Designing a minibinder against a cohesin domain-containing protein

The starting design is a 64-residue minibinder that lays its first and fourth strands against its target, a cohesin domain-containing protein. All structures and binding outcomes here come from computation, and none is measured.

Target sequence: MADFDPATIEIGYYTDNWGPYSFRFPAATSLEANDGIIPYGTTITAVNVKGYKGNVSRKSDLSSETEITDIIDADYPPTITGVNSDTVTVRFFYPTVQDFKGQKATIVFELTLSNAAKKSFYFKYVRIQ

Starting binder: DDVEEILKHVPKGAEVLGTMKLAVDDDDDDDDEYVAVVVRFKGKIYIYPKIKNKVHVIEITKHQ

A model of the two together, with the target as the first chain:
């Protein structure tokens, strides 16, 4: 069985070399379709973005994990953008990531949707460079 | 396999960067870790997870 190496998603460790990133989370195309990352007819109404050292796999108790504090540039908080309000725009803060250069992280997008549902996306195996 | 199926959805000419894992937590699901293929295409990064037998897309734009 073929194995593939984890991809490196460069999230930047130099704020002056990295513009904001926009992550688009498209909604399903119909009520019955299971083809959307967020449900049909929903939009993102709030977001929180966090980073953790290593591969974080447990959703219910993150207090024991090593959070990368200040991974988000405080001057550029995450925003909700896009014509369908399905996009999160983030900017990462390079001084914090200097201590984690060459290490793997988990980036968590905690979304609140227009139907009041909460949905979190854990981007695992992200390499901080 | 899942990677081979995902690759059928990737645009021709895209550069495959590798795979990753995407976990999704919506309070209802138990096993929410999915394989995804990561590509670069036309200046953007696309993540194609296979979730419950469907291939999806998350689009990442770097603004600079």
């Amino acid at each position: 069985m073929a194995d593939f190496d984890p991809a490196t998603i460069e999230i930047g460790y130099y704020t002056d070399n990295w513009g904001p990133y926009s992550f688009r989370f498209p909604a399903a195309t119909s009520l019955e379709a299971n083809d959307g990352i967020i449900p049909y007819g929903t939009t993102i109404t709030a977001v929180n973005v966090k980073g953790y050292k290593g591969n974080v796999s447990r959703k219910s108790d993150l207090s024991s994990e090593t959070e990368i504090t200040d991974i988000i540039d405080a001057d550029y908080p995450p925003t909700i953008t896009g014509v369908n309000s399905d996009t999160v725009t983030v900017r990462f803060f390079y001084p914090t990531v200097q201590d984690f250069k060459g290490q793997k992280a988990t980036i968590v997008f905690e979304l609140t949707l227009s139907n009041a549902a909460k949905k979190s996306f854990y981007f695992k195996y992200v390499r901080i460079q | 396999d899942d990677v081979e199926e995902i690759l059928k959805h990737v645009p021709k000419g895209a550069e495959v960067l590798g795979t990753m894992k995407l976990a999704v937590d919506d309070d209802d699901d138990d096993d929410d870790e999915y394989v995804a293929v990561v590509v670069r295409f036309k200046g953007k990064i696309y993540i194609y997870p296979k979730i419950k037998n469907k291939v999806h897309v998350i689009e990442i734009t770097k603004h600079q």

Binder K21, A23 and D25 pair backbone to backbone with target K124, Y122 and S120, while binder E59, T61 and H63 do the same with target R24, S22 and P20. Binder M20, L22, V24, I47, I58 and I60 cover a hydrophobic surface that includes target F23, F121 and F123. All substitutions are in the binder, and each variant is compared with the parent sequence, the best design up to that point.

1. Problem: I58 lies against target F25, I37 and F123, while Q64 has no steady partner. What does I58Y/Q64F do? Solution: It is computed to be strongly unfavorable, and no reliable pose emerges. A bulky, hydroxyl-bearing ring may fit poorly in the hydrophobic site at 58, though Q64F could contribute.

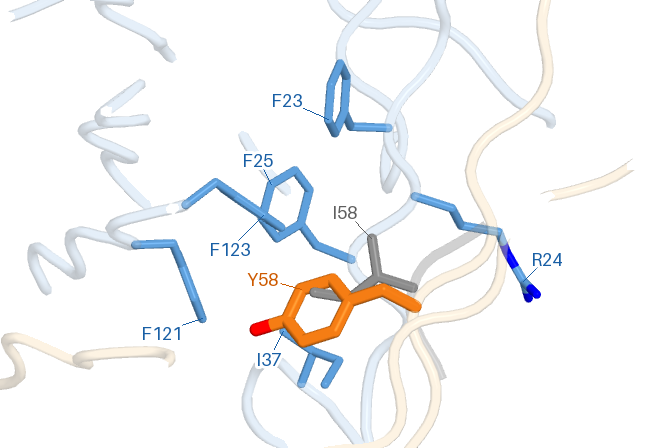
I58Y beside target F25, I37 and F123, with the old side chain gray, the new one orange and target residues blue. Each close-up shows one of several predicted models, with close polar atoms joined by dashes; some don't hold up in repeat predictions, and the text doesn't count them.

2. Problem: K21 pairs with the backbone of target K124 and touches Y125, while K52 grazes target N34. How does K21H/K52L fare? Solution: Predicted affinity is about unchanged, and the parent sequence stays. H21 keeps the backbone bond and now leans on target K124, and L52 remains peripheral. Backbone pairing may matter more here than the side chain.

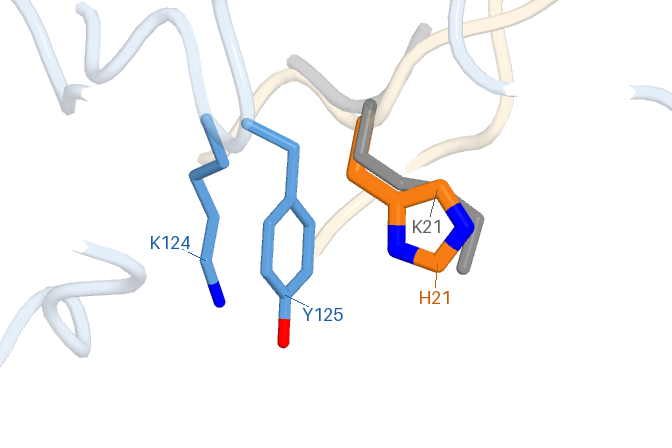
K21H with target K124 and Y125.

3. Problem: I58 sits in its hydrophobic site, and H63 touches target P20, Y21 and S22, hydrogen bonding to P20 and S22. What follows from I58Y/H63F? Solution: The pair is predicted to destabilize the complex severely, leaving its pose uncertain. I58Y is shared with variant 1 and is the likelier cause, although it is never tested alone.

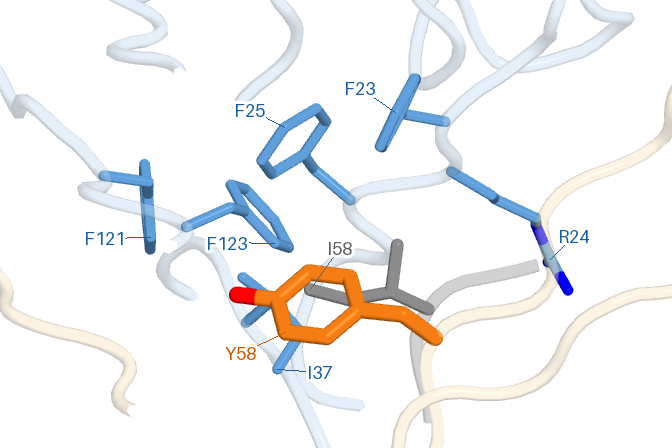
I58Y among target F23, F25, I37 and F123.

4. Problem: T19 rests on target F4 and bonds to the backbone of D5 and A7, while H63 meets target P20 through S22. Does T19Y/H63Y change things? Solution: It is expected to reduce affinity. Y19 loses the bond to target D5, and Y63 keeps its hydrogen bonds but leaves target Y21. Either loss might loosen the fit.

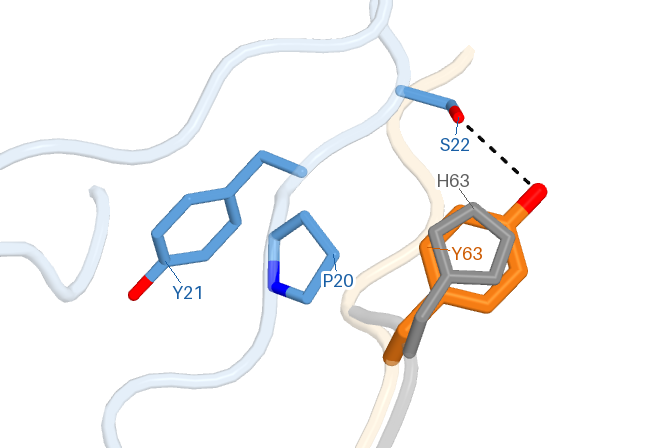
H63Y with target P20, Y21 and S22.

5. Problem: A23 pairs with and touches target Y122, and E33 forms a salt bridge with target K124. What about A23V/E33S? Solution: The computed effect is neutral, so neither is kept. V23 preserves the contacts, S33 has no steady partner, and binder K21 loses its backbone bond to target K124. The salt bridge appears dispensable here, unless valine compensates.

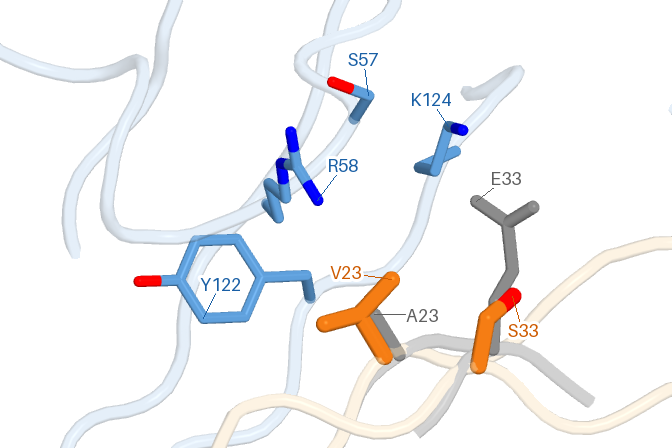
A23V/E33S near target Y122 and K124.

6. Problem: V3 touches target F4, and V24 contacts target K119 and F121. Where does V3A/V24F lead? Solution: It is computed to be unfavorable. A3 no longer reaches the target, and F24 keeps only target F121. Binder D26 also leaves target K119, and I58 leaves target F25, so the larger ring may disturb nearby packing.

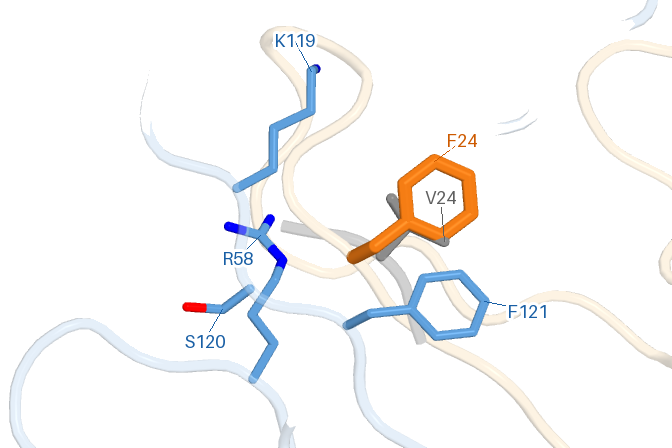
V24F with target K119, S120 and F121.

7. Problem: V57 only skims the target, whereas E59 forms a backbone bond and a salt bridge with target R24. What is the effect of V57A/E59R? Solution: The variant is predicted to destabilize the complex. A57 stays marginal, and R59 retains the backbone bond but brings a positive charge close to target R24. Repulsion in place of attraction is a plausible cause.

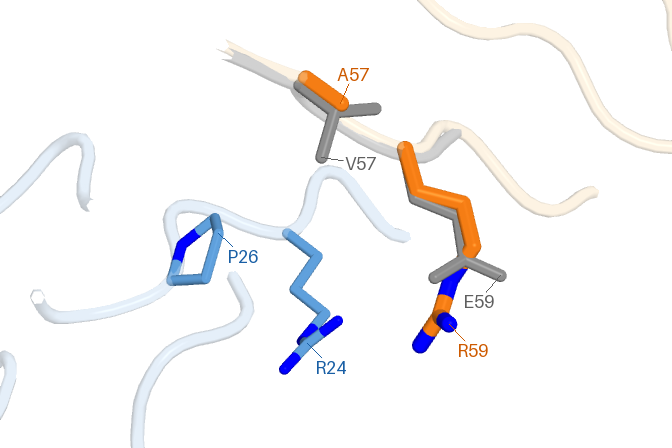
V57A/E59R near target R24 and P26.

8. Problem: K54 lies on target N34 and D35, and H63 on target P20 through S22. How does K54F/H63Y compare? Solution: It is expected to leave affinity much the same, and the parent sequence stands. F54 touches only target N34, and Y63 behaves as in variant 4. That casts suspicion on T19Y there, provided K54F is not masking a cost here.

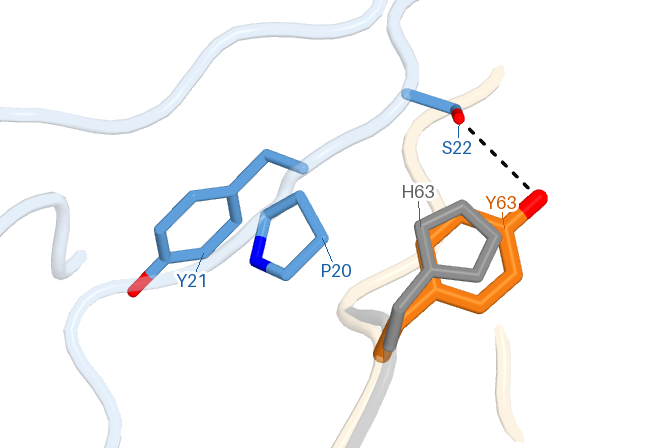
H63Y alongside target P20, Y21 and S22.

9. Problem: L17 brushes target A7, and E59 is paired with target R24. What comes of L17Q/E59Q? Solution: Affinity is expected to fall. Q17 remains marginal, and Q59 keeps the backbone bond without the salt bridge. Binder D31 gains a salt bridge to target R58, while M20 leaves target I9. Together with variant 7, this suggests that negative charge at 59 is useful.

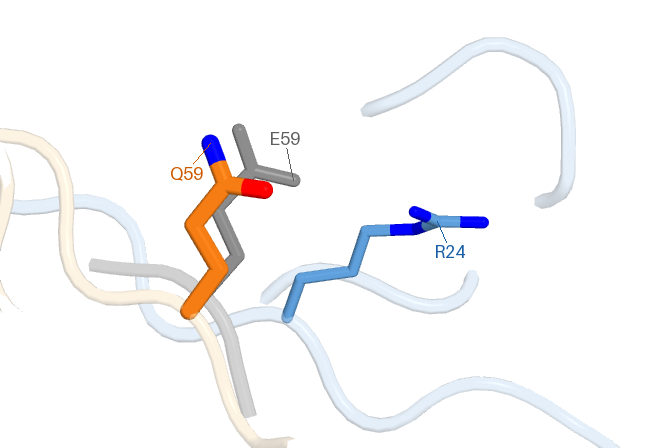
E59Q facing target R24.

10. Problem: G18 lightly contacts target D5 and A7, and D27 has no steady partner. What happens with G18M/D27E? Solution: The pair is computed to be unfavorable. M18 reaches target A7, T8 and I9, and E27 grazes target A117. However, binder V3 and T19 leave target F4, and T19 loses its backbone bond to target A7. The added side chain may displace its neighbors.

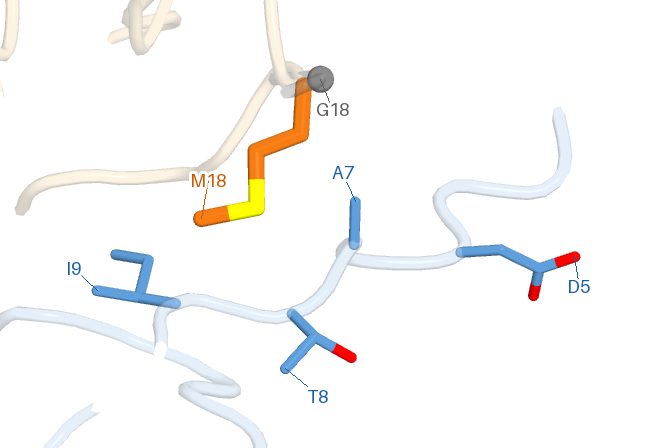
G18M with target D5, A7, T8 and I9.

11. Problem: L17 brushes target A7, and L22 sits on target F121 and F123. What does L17N/L22F bring? Solution: It is predicted to stabilize the complex and becomes the parent sequence. N17 just reaches target T8, while F22 contacts both target phenylalanines. An aromatic ring may fill this surface better, though N17 could share the credit. The gain comes despite binder V3, V24 and I47 leaving target F4, K119 and I9, respectively.

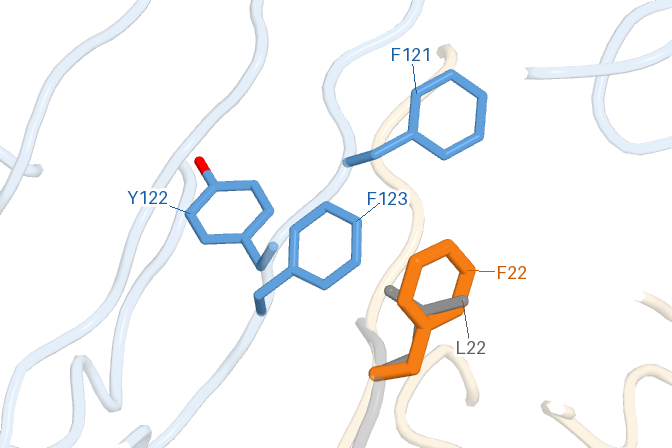
L22F against target F121, Y122 and F123.

12. Problem: D25 pairs with the backbone of target S120, and H56 touches target D35, G36 and I37. How does D25K/H56Y do? Solution: It is expected to enhance affinity, and both substitutions carry forward. K25 keeps the backbone bond, Y56 rests on target G36 and I37, and binder E59 regains a salt bridge to target R24 that had lapsed. Tyrosine may cover target I37 better, or removing an acid near target K59 and S60 may reshape the binder's acidic loop; the contacts do not decide.

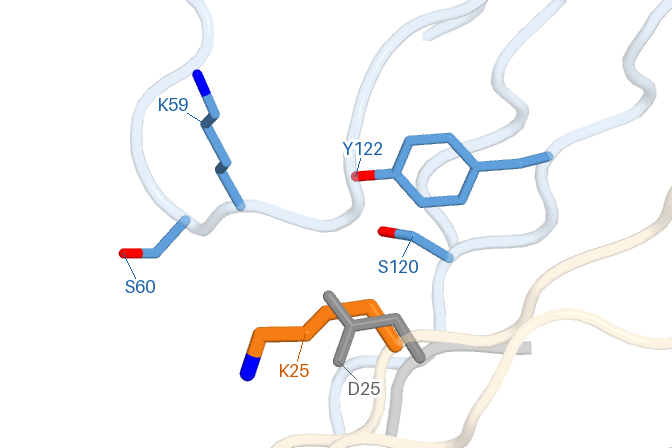
D25K near target K59, S60, S120 and Y122.

13. Problem: M20 lies on target I9 and F123, while I45 has no steady target contact. What results from M20N/I45V? Solution: This variant is predicted to destabilize the complex. N20 hydrogen bonds to the backbone of target A7 and K124 and touches Y125, and V45 stays off the interface. The polar bonds probably fail to repay the lost hydrophobic packing.

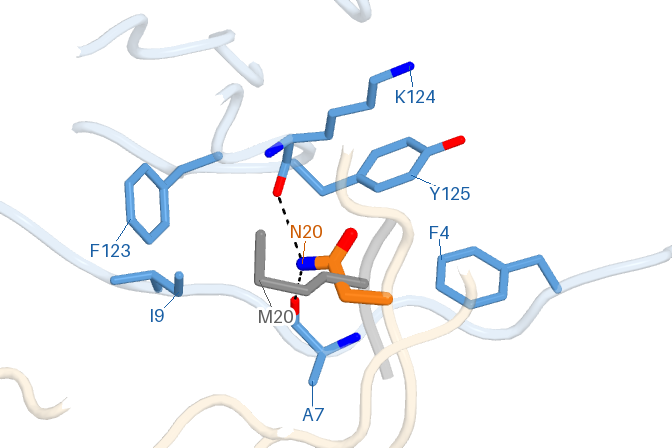
M20N among target A7, I9, F123, K124 and Y125.

14. Problem: D31 grazes target R58, and K54 touches target N34. What is the outcome of D31P/K54N? Solution: It is computed to be favorable and becomes the parent sequence. P31 nestles against target R58, K59 and Y122, while N54 keeps target N34. Binder K25 now lies on target S120 and Y122, and M20 reaches target V126. Proline may stiffen the loop in a shape that suits this surface, although its effect is not isolated.

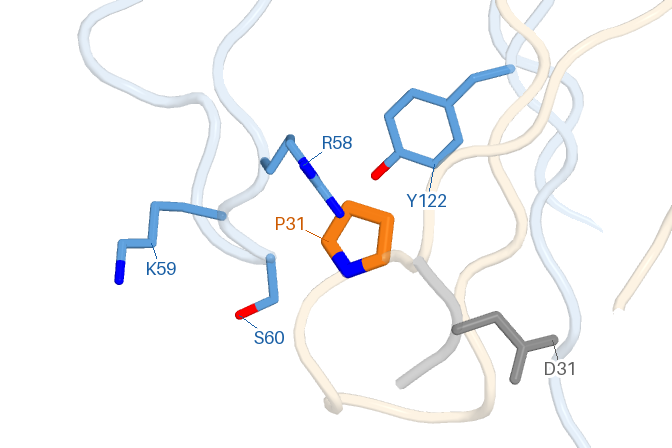
D31P with target R58, K59, S60 and Y122, the old binder overlaid on the new pose.

15. Problem: N54 touches target N34, and V57 skims target R24 and P26. What does N54E/V57I change? Solution: Predicted affinity stays about level, and the parent sequence is retained. Both new residues keep the same partners. Position 54 seems tolerant, having now held lysine, phenylalanine, asparagine and glutamate beside target N34.

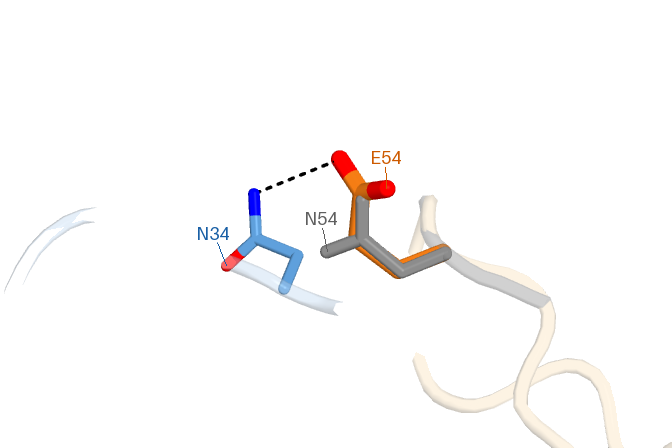
N54E next to target N34.

16. Problem: A23 pairs with and touches target Y122, and T61 pairs with target S22. How does A23I/T61N fare? Solution: It is expected to reduce affinity. Both backbone bonds survive and I23 adds target K124, but binder K25 loses its packing on target S120 and Y122, and D28 its bond to target S60. Isoleucine may crowd the loop's new arrangement, or asparagine may suit a strand less well than threonine.

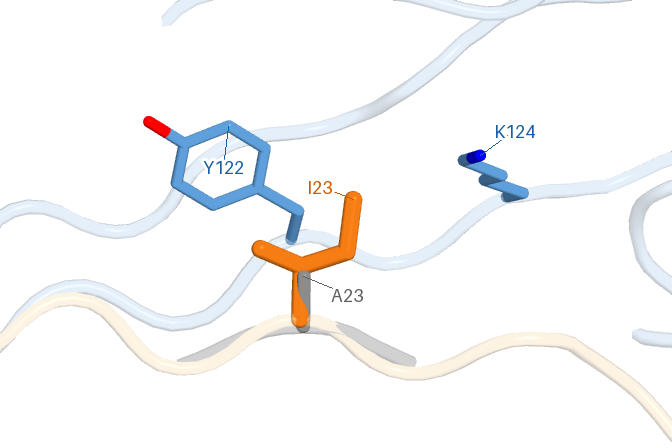
A23I with target Y122 and K124.

17. Problem: A23 lies on target Y122, and K62 on target Y21. What follows from A23V/K62W? Solution: The pair is computed to be unfavorable. V23 adds target K124 and W62 keeps target Y21, but binder P31 leaves target Y122 and D30 leaves target K59. Valine was tolerated in variant 5, so any crowding may depend on the remodeled loop. Tryptophan could also be responsible.

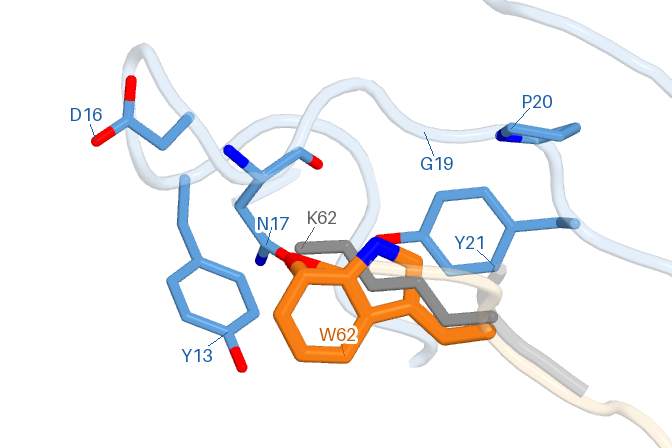
K62W near target G19, P20 and Y21.

18. Problem: K21 pairs with and leans on target K124, and D29 grazes target S60. What happens with K21P/D29E? Solution: Predicted stability is essentially unchanged, so neither is adopted. P21 adds target Y125, and E29 stays marginal. The backbone bond to target K124 persists, presumably through the carbonyl, since proline has no amide hydrogen to donate.

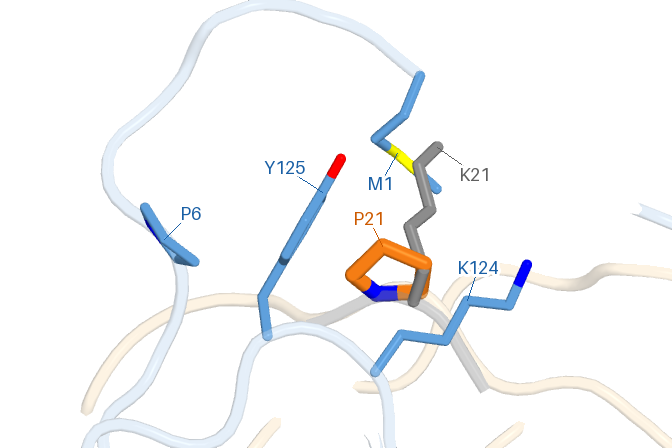
K21P with target K124 and Y125.

19. Problem: V24 touches target F121, while E33 lies on target R58 and forms a salt bridge with K124. What does V24I/E33Q do? Solution: It is predicted to destabilize the complex. I24 adds target K119, Q33 only grazes target K124, and binder K25 loses its bond to target S60 and its packing on S120. Extra bulk at 24 may be costly, as in variant 6. The lost salt bridge might matter too, though variant 5 tolerated its absence.

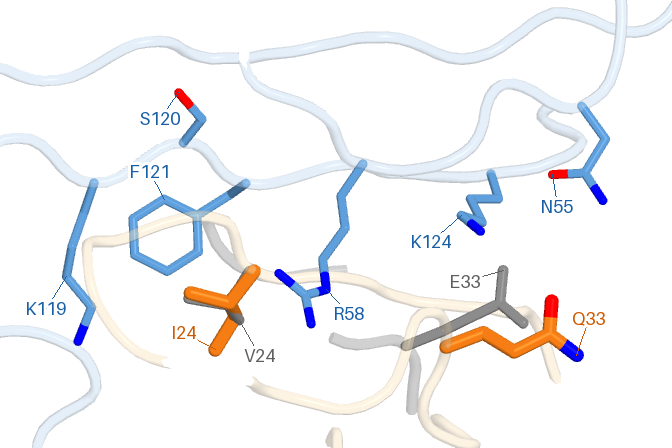
V24I/E33Q with target R58, K119, F121 and K124.

The best design is variant 14, which carries L17N/L22F/D25K/D31P/K54N/H56Y. It has a confidently modeled interface and is expected to enhance affinity greatly over the start.

Final binder: DDVEEILKHVPKGAEVNGTMKFAVKDDDDDPDEYVAVVVRFKGKIYIYPKIKNNVYVIEITKHQ

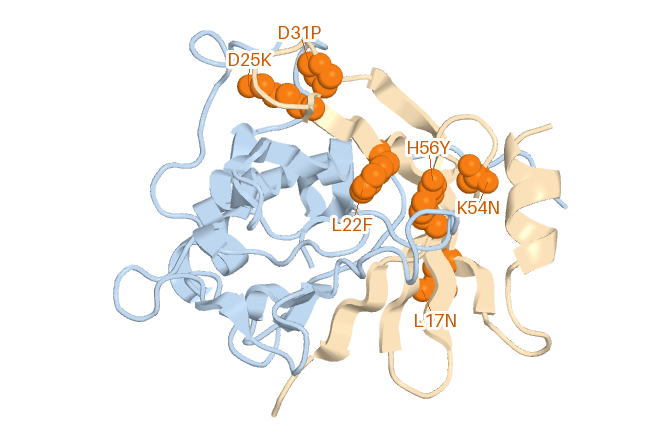
The final complex, with the target pale blue, the binder pale orange and the side chains that differ from the start as orange spheres.

The predictions favor a binder that pairs its strands with target S120 through K124 and P20 through R24, and covers the aromatic surface between them. On the binder, that means hydrophobic M20, aromatic F22, compact V24 and aliphatic I58, with an acid at 59 facing target R24. They also favor P31 against target R58, K59 and Y122, K25 beside target S60, and Y56 over target I37, although every gain comes from paired substitutions. Binder positions 21 and 54 appear permissive.

The predictions argue most strongly against tyrosine at binder position 58. More tentatively, they disfavor a polar residue at 20, losing the negative charge at 59, and extra bulk at 18, 19 or 24, or at 23 once P31 is present.